The target was the Rop-like protein from Pseudomonas.

Target sequence: MSLKSPTPNALAINEELLHLIQATAKAQTAWMTTVNHLEAACDDVWLARMWEVENLENQYRACQDHLFSYLKKTINL

Starting antibody Fv, numbered sequentially along each chain: VH: QVQLVQSGAEVKKPGASVKVSCKAFGYNFTTHSRHWVRQAPGQGLEWVGWIKISIGLKNYAQKFQGRVTMTRDTSISTAYMELSRLRSDDTAVYYCARQESVEKPLDIWGQGTMVTVSS VL: DIQMTQSPSSVSASVGDRVTIACRASESISKYLNWYQQRPGKAPQLLIYAASKLQSGVPSRFSGSGSGTDFTLTINSLQPEDFATYYCQQFYSRTHTFGGGTKLEIK

Here is the predicted structure of the unmutated complex.
């Protein structure tokens, strides 16, 4: 490794970091879009909508966890 | 151990407000919903409302619309129910309960908070 | 709000008896109905969820059935600890509703 490489604590934008940020943002948008439609949901679909909200929330949390884990490793925490 | 611990008993005058707290232990507070259920002495269970902790979405039983407010403070893992313009028929034990997931029931209940409204 | 009607409001029975408790919804709630047990002075405890699924740790003498508007809780071979009040609760709509309760007493 050349001496020009970033220090262990330096954060560099690369393809993987960009993908993780984009995946997290996309998951957040999907989750919030579904939440915004809950008030319009009829009672006969309310529970199915809540299932979808819960599932998308879990996907967002998983993306956050993945991104956080990547950042911790990258900045040597 | 998963548990919900509620604030202590309250004695109030008609027209006042009461705010009951419900602190969560042993699980991720933000991944579940919190329900409030009351029981007047010698009477059945009455659902008051619900809050989804992560997004703050709330639904209240029709009879409490306009008098109840449910909030949370995620920094201390605590949910709150505030009931205003109290009257004597609001005298009850108020329970908080956790909904495990959208298809699941109220699996963990707090110990209850007695609210007495008397002149 | 969906109305839930329980019947009977009370029942007297002996240890070893079979008891059934009914719960009717004012409109279809599919299978989204829970049953809770409440012993005197205690918070309610879950028995059955989604009409027929037994909660972990609940004795197999408890069973639930039904869908749509009509639901039944059955207790086979009553034990002394089963004398309590039982509540149904719908969780189909955005507002939840309990039934009025059924008190099970020692005869």

Every structure and every effect on binding described here was predicted by computer, not measured.

The first variant, heavy-chain E103L, replaced a CDR-H3 glutamate that lay against target W51 and hydrogen-bonded to it. The modelled interaction got stronger, and this variant became the parent for further mutations. Leucine gave up the hydrogen bond but packed against both target L47 and W51, suggesting that this patch preferred a nonpolar partner. Heavy-chain L57 also reached target W46, and heavy-chain S101 gained a hydrogen bond to target E54.

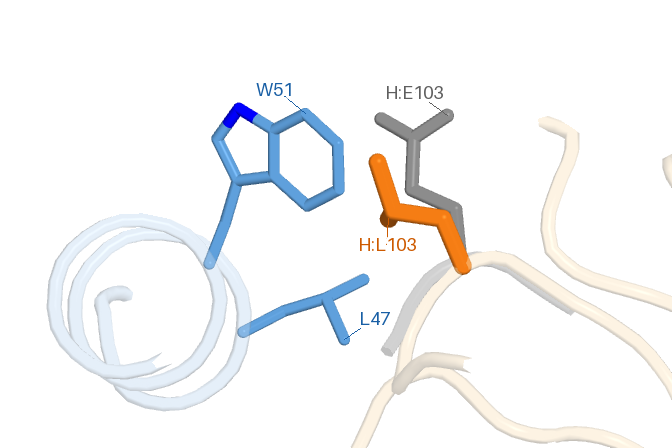
Heavy-chain E103L beside target L47 and W51, with the old side chain gray, the new one orange and target residues blue. Throughout, dashed lines are the polar contacts of just the one model drawn; some don't hold up in repeat predictions, and the text doesn't count them.

Light-chain Y32M changed a CDR-L1 tyrosine resting on target L47. It weakened the modelled interaction and was dropped. Methionine still touched L47, though a flexible chain may have covered it less well than a flat ring. The salt bridge from heavy-chain K52 to target E57 also disappeared.

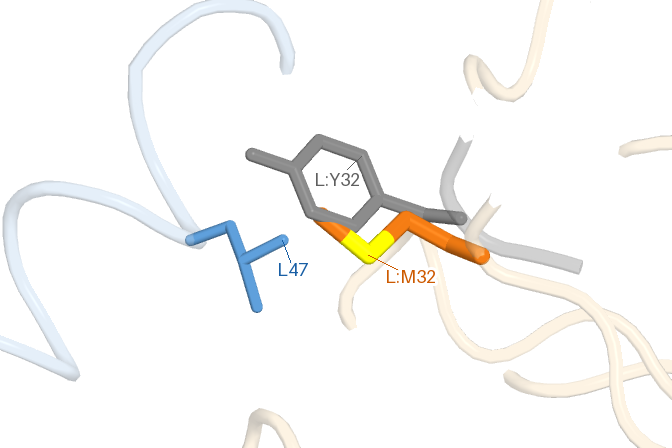
Light-chain Y32M beside target L47.

Heavy-chain W50Y + light-chain Y32W exchanged aromatics that packed against target W46 and L47, respectively. The modelled interaction was about as strong as before, so the parent stayed. The new tyrosine only grazed W46, while the tryptophan held on to L47, hinting that another large ring could serve there.

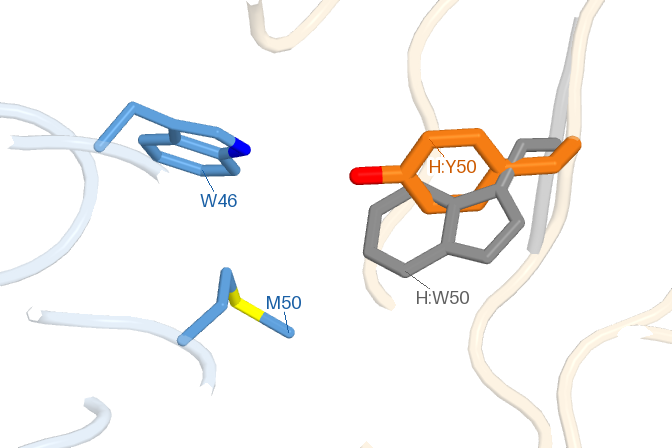
Heavy-chain W50Y with target W46 and M50.

Heavy-chain W50Y + heavy-chain V102R + light-chain Y32V altered those same aromatics and a CDR-H3 valine, which contacted target L47, M50 and E54 and made a backbone hydrogen bond to E54. The modelled interaction became far weaker, and the variant could not be placed reliably. A long, charged arginine plausibly fitted the valine's largely nonpolar site poorly, but its effect was not isolated.

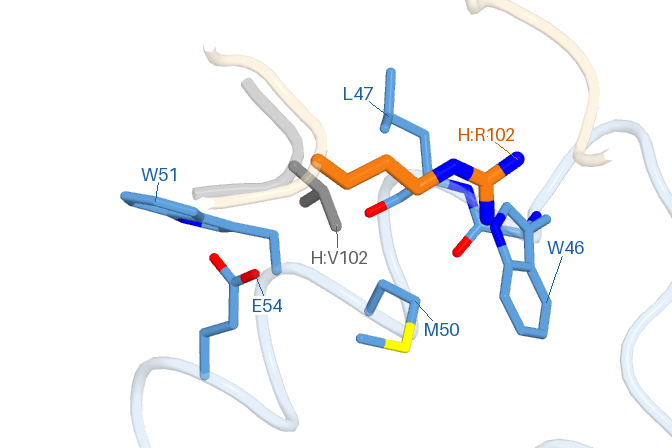
Heavy-chain V102R laid onto the parent's pose, with target W46, L47, M50, W51 and E54.

In heavy-chain R34T + light-chain Y92K, the arginine had no consistent target contact, and the CDR-L3 tyrosine only brushed target D43, D44, W46 and L47. The pair strengthened the modelled interaction and was carried forward. The contacts did not explain why: threonine made no lasting ones, and lysine merely skimmed D44, W46 and L47. A positive charge near the aspartates may have helped.

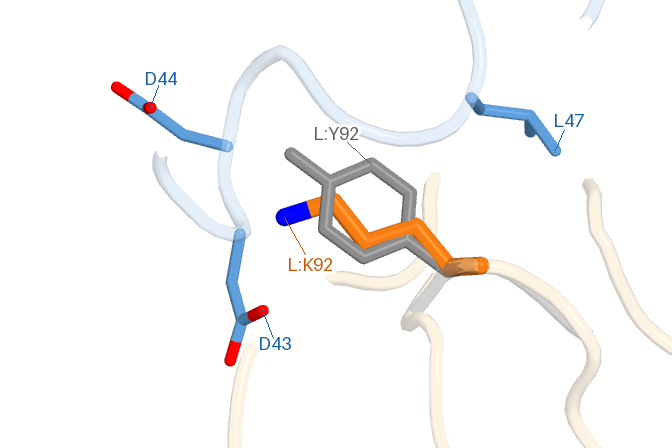
Light-chain Y92K near target D43, D44 and L47.

Heavy-chain T30Y + S54H + S101Y replaced small residues that hydrogen-bonded to target R61 (through the backbone), E57 and E54, respectively. The modelled interaction got weaker, and the parent was kept. Heavy-chain Y30 lost R61, while Y101 traded its hydrogen bond for packing. The histidine still bonded to E57 and added target W31, but the heavy-chain K52 salt bridge broke. The combined bulk may have disturbed this polar region.

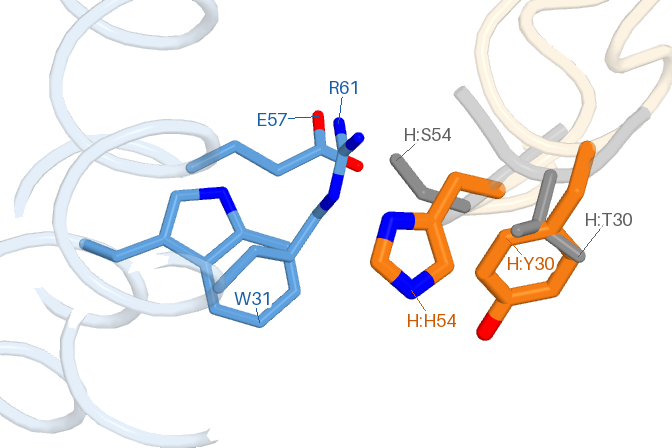
Heavy-chain S54H + T30Y with target W31, E57 and R61.

Next came heavy-chain S101K + light-chain S93N + light-chain R94K. The first serine hydrogen-bonded to target E54 and the second grazed target W46. The arginine lay against W46, formed a salt bridge with target D43 and bonded to the backbone of target A41. With little change in the modelled interaction, the parent remained. Light-chain K94 kept only W46, but light-chain N93 met D43, and heavy-chain K101 touched E54 and hydrogen-bonded to target N58. Gains may have offset losses.

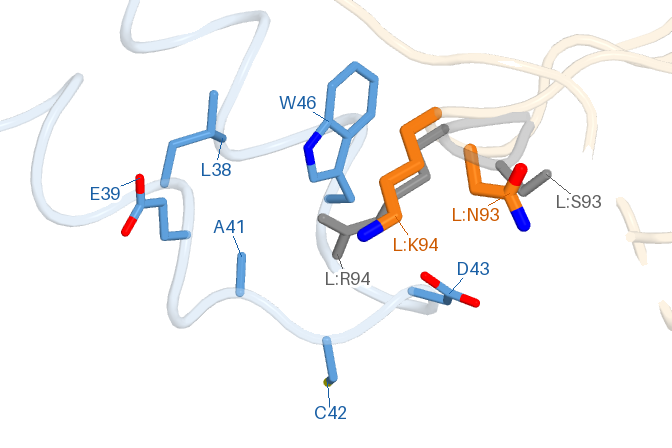
Light-chain R94K + S93N with target L38, E39, A41, C42, D43 and W46.

Heavy-chain S54R + light-chain R94G changed the serine bonded to target E57 and the arginine engaging target A41, D43 and W46. A much weaker modelled interaction resulted, with no dependable binding geometry. Glycine has no side chain to reach those partners, a likely cost, although S54R could have contributed.

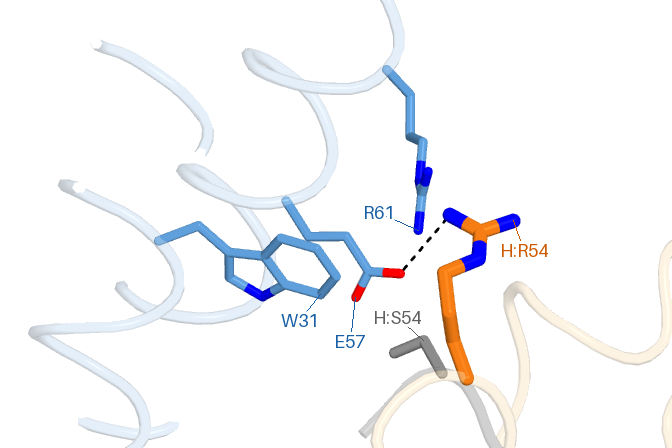
Heavy-chain S54R with target W31, E57 and R61.

Heavy-chain T30I replaced the CDR-H1 threonine whose backbone bonded to target R61. The modelled interaction held roughly steady, and the mutation was not kept. Isoleucine only brushed target E57 and R61, so that hydrogen bond seemed dispensable.

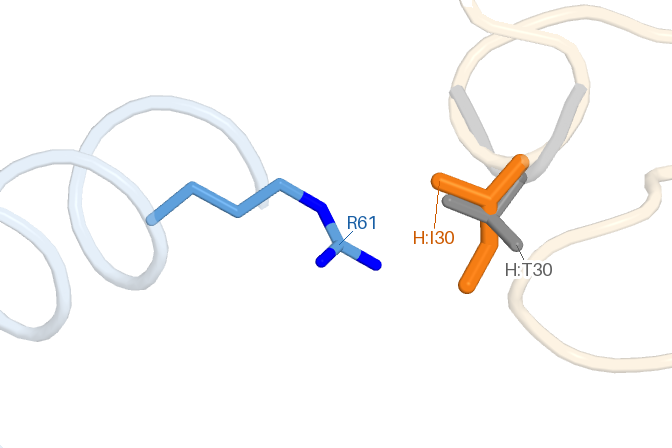
Heavy-chain T30I beside target R61.

Light-chain Y32V, now alone, substituted the tyrosine lying on target L47. The modelled interaction was weaker than the parent's. Valine preserved the contact, as methionine had, so simply touching L47 appeared insufficient. The breadth of an aromatic ring probably mattered.

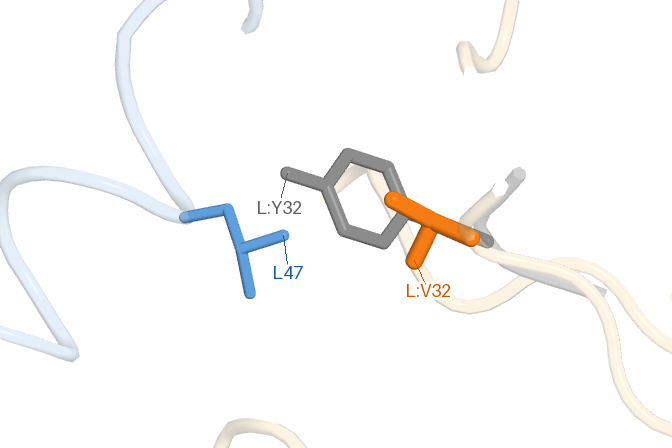
Light-chain Y32V beside target L47.

Heavy-chain T30I + L57M changed the threonine bonded to target R61 and a CDR-H2 leucine against target W46. This left the modelled interaction about the same and the parent in place. Isoleucine again made only glancing contact, and methionine reached target L38 as well as W46. Losses elsewhere, including the heavy-chain K52 salt bridge, may have cancelled any benefit.

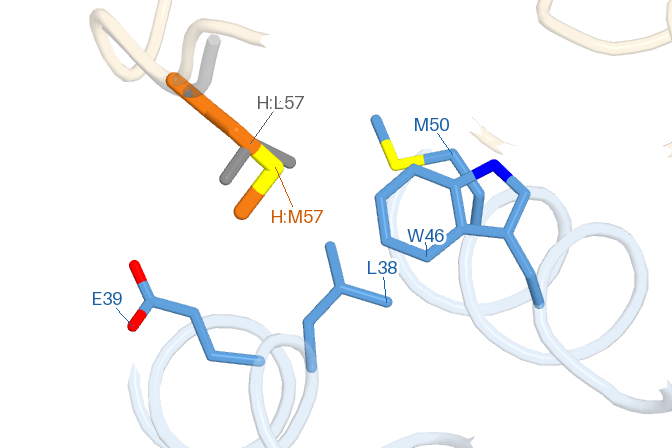
Heavy-chain L57M with target L38, E39, W46 and M50.

In heavy-chain H32S + heavy-chain L103Y + light-chain L33V, only the leucine at 103 had steady target contacts, with L47 and W51. The modelled interaction grew stronger, making this the new parent. Tyrosine kept both partners, perhaps covering them more fully, while the other new residues still had none. Light-chain K92 gained a salt bridge to target D44, and heavy-chain K52 lost its bridge to target E57. Heavy-chain W50 took over from L57 and N59 against target W46. No single mutation could be credited.

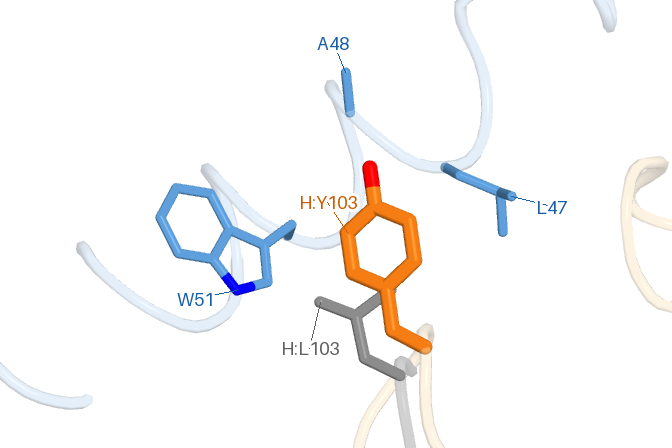
Heavy-chain L103Y with target L47, A48 and W51.

Heavy-chain T31N + heavy-chain L57Y + light-chain S93Y replaced a threonine against target R61, a leucine skimming target L38, W46 and M50, and a serine against target D43. The modelled interaction hardly moved, so the parent stood. Heavy-chain Y57 packed firmly where leucine had skimmed and hydrogen-bonded to target E39, and light-chain Y93 kept D43. Losing the R61 contact and the bridge to target D44 possibly balanced these gains.

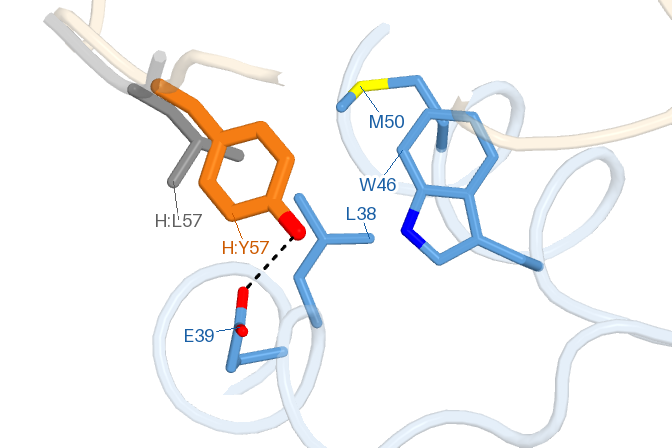
Heavy-chain L57Y with target L38, E39, W46 and M50.

Heavy-chain T30H + heavy-chain S54R + light-chain Y32L altered a threonine now just grazing target E57 and R61, the serine bonded to E57, and the tyrosine on target L47. Together they weakened the modelled interaction. Histidine made little contact, and leucine retained L47. Arginine reached target W31 and formed a salt bridge with E57, but sat near the positive R61. Repulsion, the missing light-chain ring or the loss of the bridge to target D44 could each have contributed.

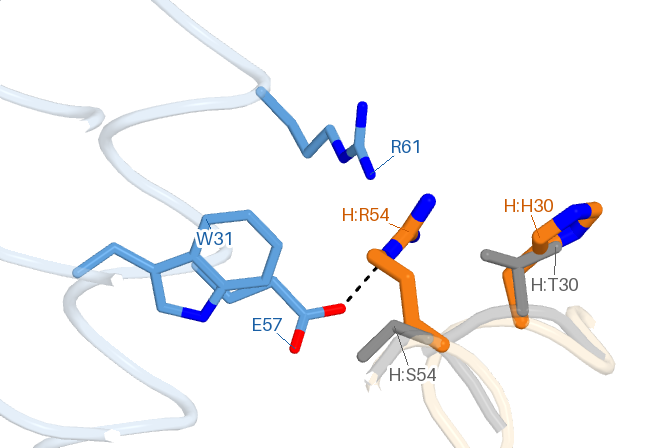
Heavy-chain S54R + T30H with target W31, E57 and R61.

Heavy-chain T30E + S101Y changed residues in light contact with the target, the threonine at E57 and R61 and the serine at E54. The modelled interaction was essentially unchanged, and neither mutation was retained. Glutamate formed a salt bridge with R61, and tyrosine lay against target W51 and E54. Why this brought no gain was unclear, though exposed salt bridges often add little because water competes for the charges.

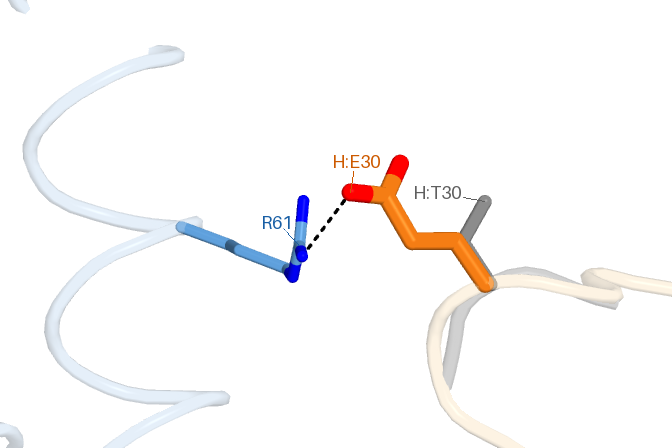
Heavy-chain T30E beside target R61.

Heavy-chain T30Q + Y103V replaced that same threonine and the tyrosine covering target L47 and W51. The modelled interaction came out weaker. Glutamine packed against target R61 and valine kept both partners, but the bridge to target D44 was lost. Since heavy-chain position 30 had tolerated other residues, the smaller side chain at 103 was the likelier cause.

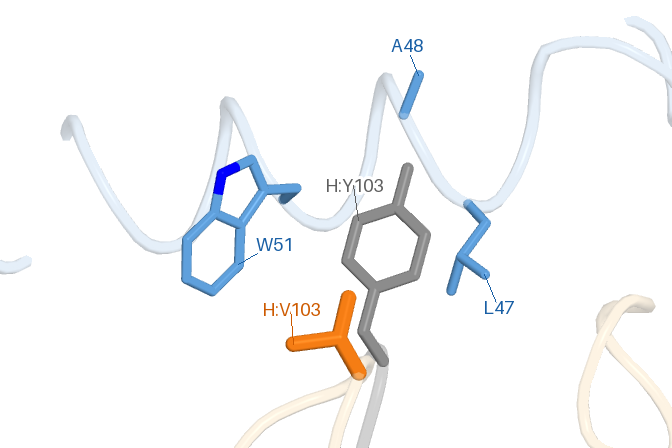
Heavy-chain Y103V with target L47, A48 and W51.

Heavy-chain G56N added a side chain at a CDR-H2 position without consistent target contact. It made no clear difference to the modelled interaction and was not adopted. Asparagine found no partner either. The bridge to target D44 vanished, suggesting that it was not essential.

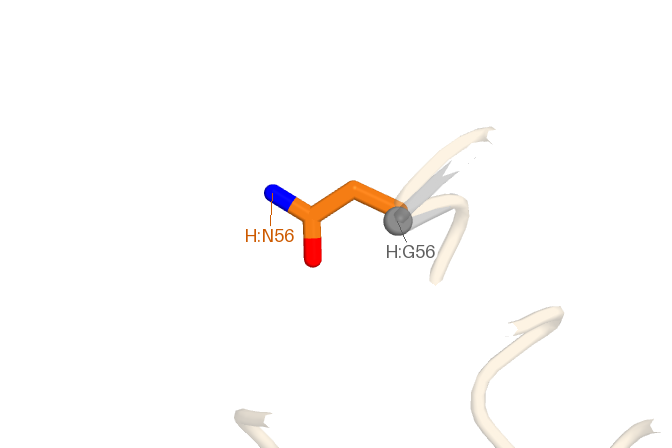
Heavy-chain G56N, with no target residue close enough to draw.

Heavy-chain Y103F + light-chain S93I + light-chain R94G changed the tyrosine on target L47 and W51, the serine on target D43, and the arginine spanning target A41, D43 and W46. The modelled interaction weakened sharply, leaving no trustworthy structure to inspect. Both variants containing R94G had fared this way, which implicated the missing side chain, although that mutation was never tried alone.

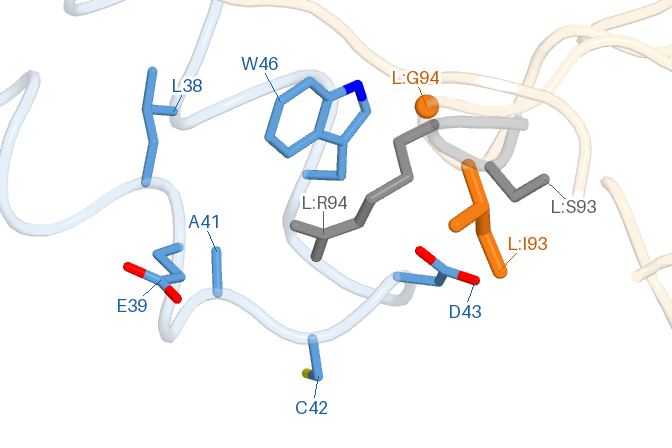
Light-chain R94G + S93I laid onto the parent's pose, with target L38, E39, A41, C42, D43 and W46.

The best design carried heavy-chain H32S + R34T + E103Y (by way of leucine) and light-chain L33V + Y92K. Its modelled interaction was far stronger than the starting antibody's, and its interface was predicted with confidence.

Final sequence: VH: QVQLVQSGAEVKKPGASVKVSCKAFGYNFTTSSTHWVRQAPGQGLEWVGWIKISIGLKNYAQKFQGRVTMTRDTSISTAYMELSRLRSDDTAVYYCARQESVYKPLDIWGQGTMVTVSS VL: DIQMTQSPSSVSASVGDRVTIACRASESISKYVNWYQQRPGKAPQLLIYAASKLQSGVPSRFSGSGSGTDFTLTINSLQPEDFATYYCQQFKSRTHTFGGGTKLEIK

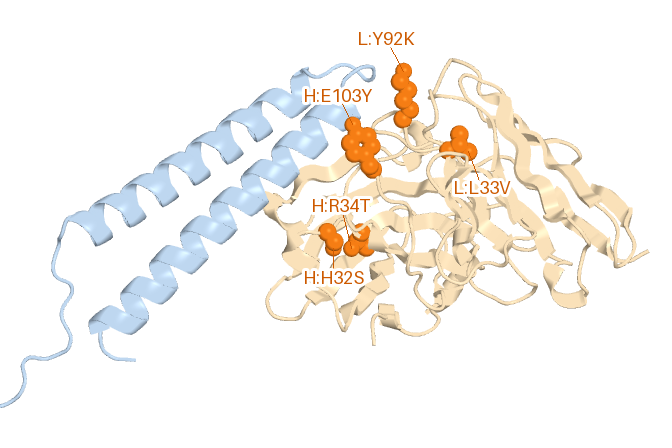
The final complex, with the target pale blue, the binder pale orange and side chains that differ from the start as orange spheres.

The predictions favored broad nonpolar cover of target L47 and W51, with leucine or, apparently better, tyrosine at heavy-chain 103 and an aromatic ring at light-chain 32. Beside them, compact heavy-chain V102 contacted target L47, M50, W51 and E54. Heavy-chain W50 against target W46, and heavy-chain I55 against target W31 and V35, extended the packing.

Around this core, they favored polar partners for the target's acidic residues. These were a long, positive side chain at light-chain 94 by target D43 and W46, possibly lysine at light-chain 92 by target D44, and a small hydrogen-bonding residue at heavy-chain 54 facing target E57. Heavy-chain K52, never mutated, ended in a salt bridge with target E54.

Extra contacts from heavy-chain 30, 57 and 101 brought no clear predicted gain. The best-isolated change to avoid was losing the ring at light-chain 32. On the evidence of combined mutations, the predictions also disfavored glycine at light-chain 94 and, in the heavy chain, arginine at 102, valine at 103 and bulky residues at 54.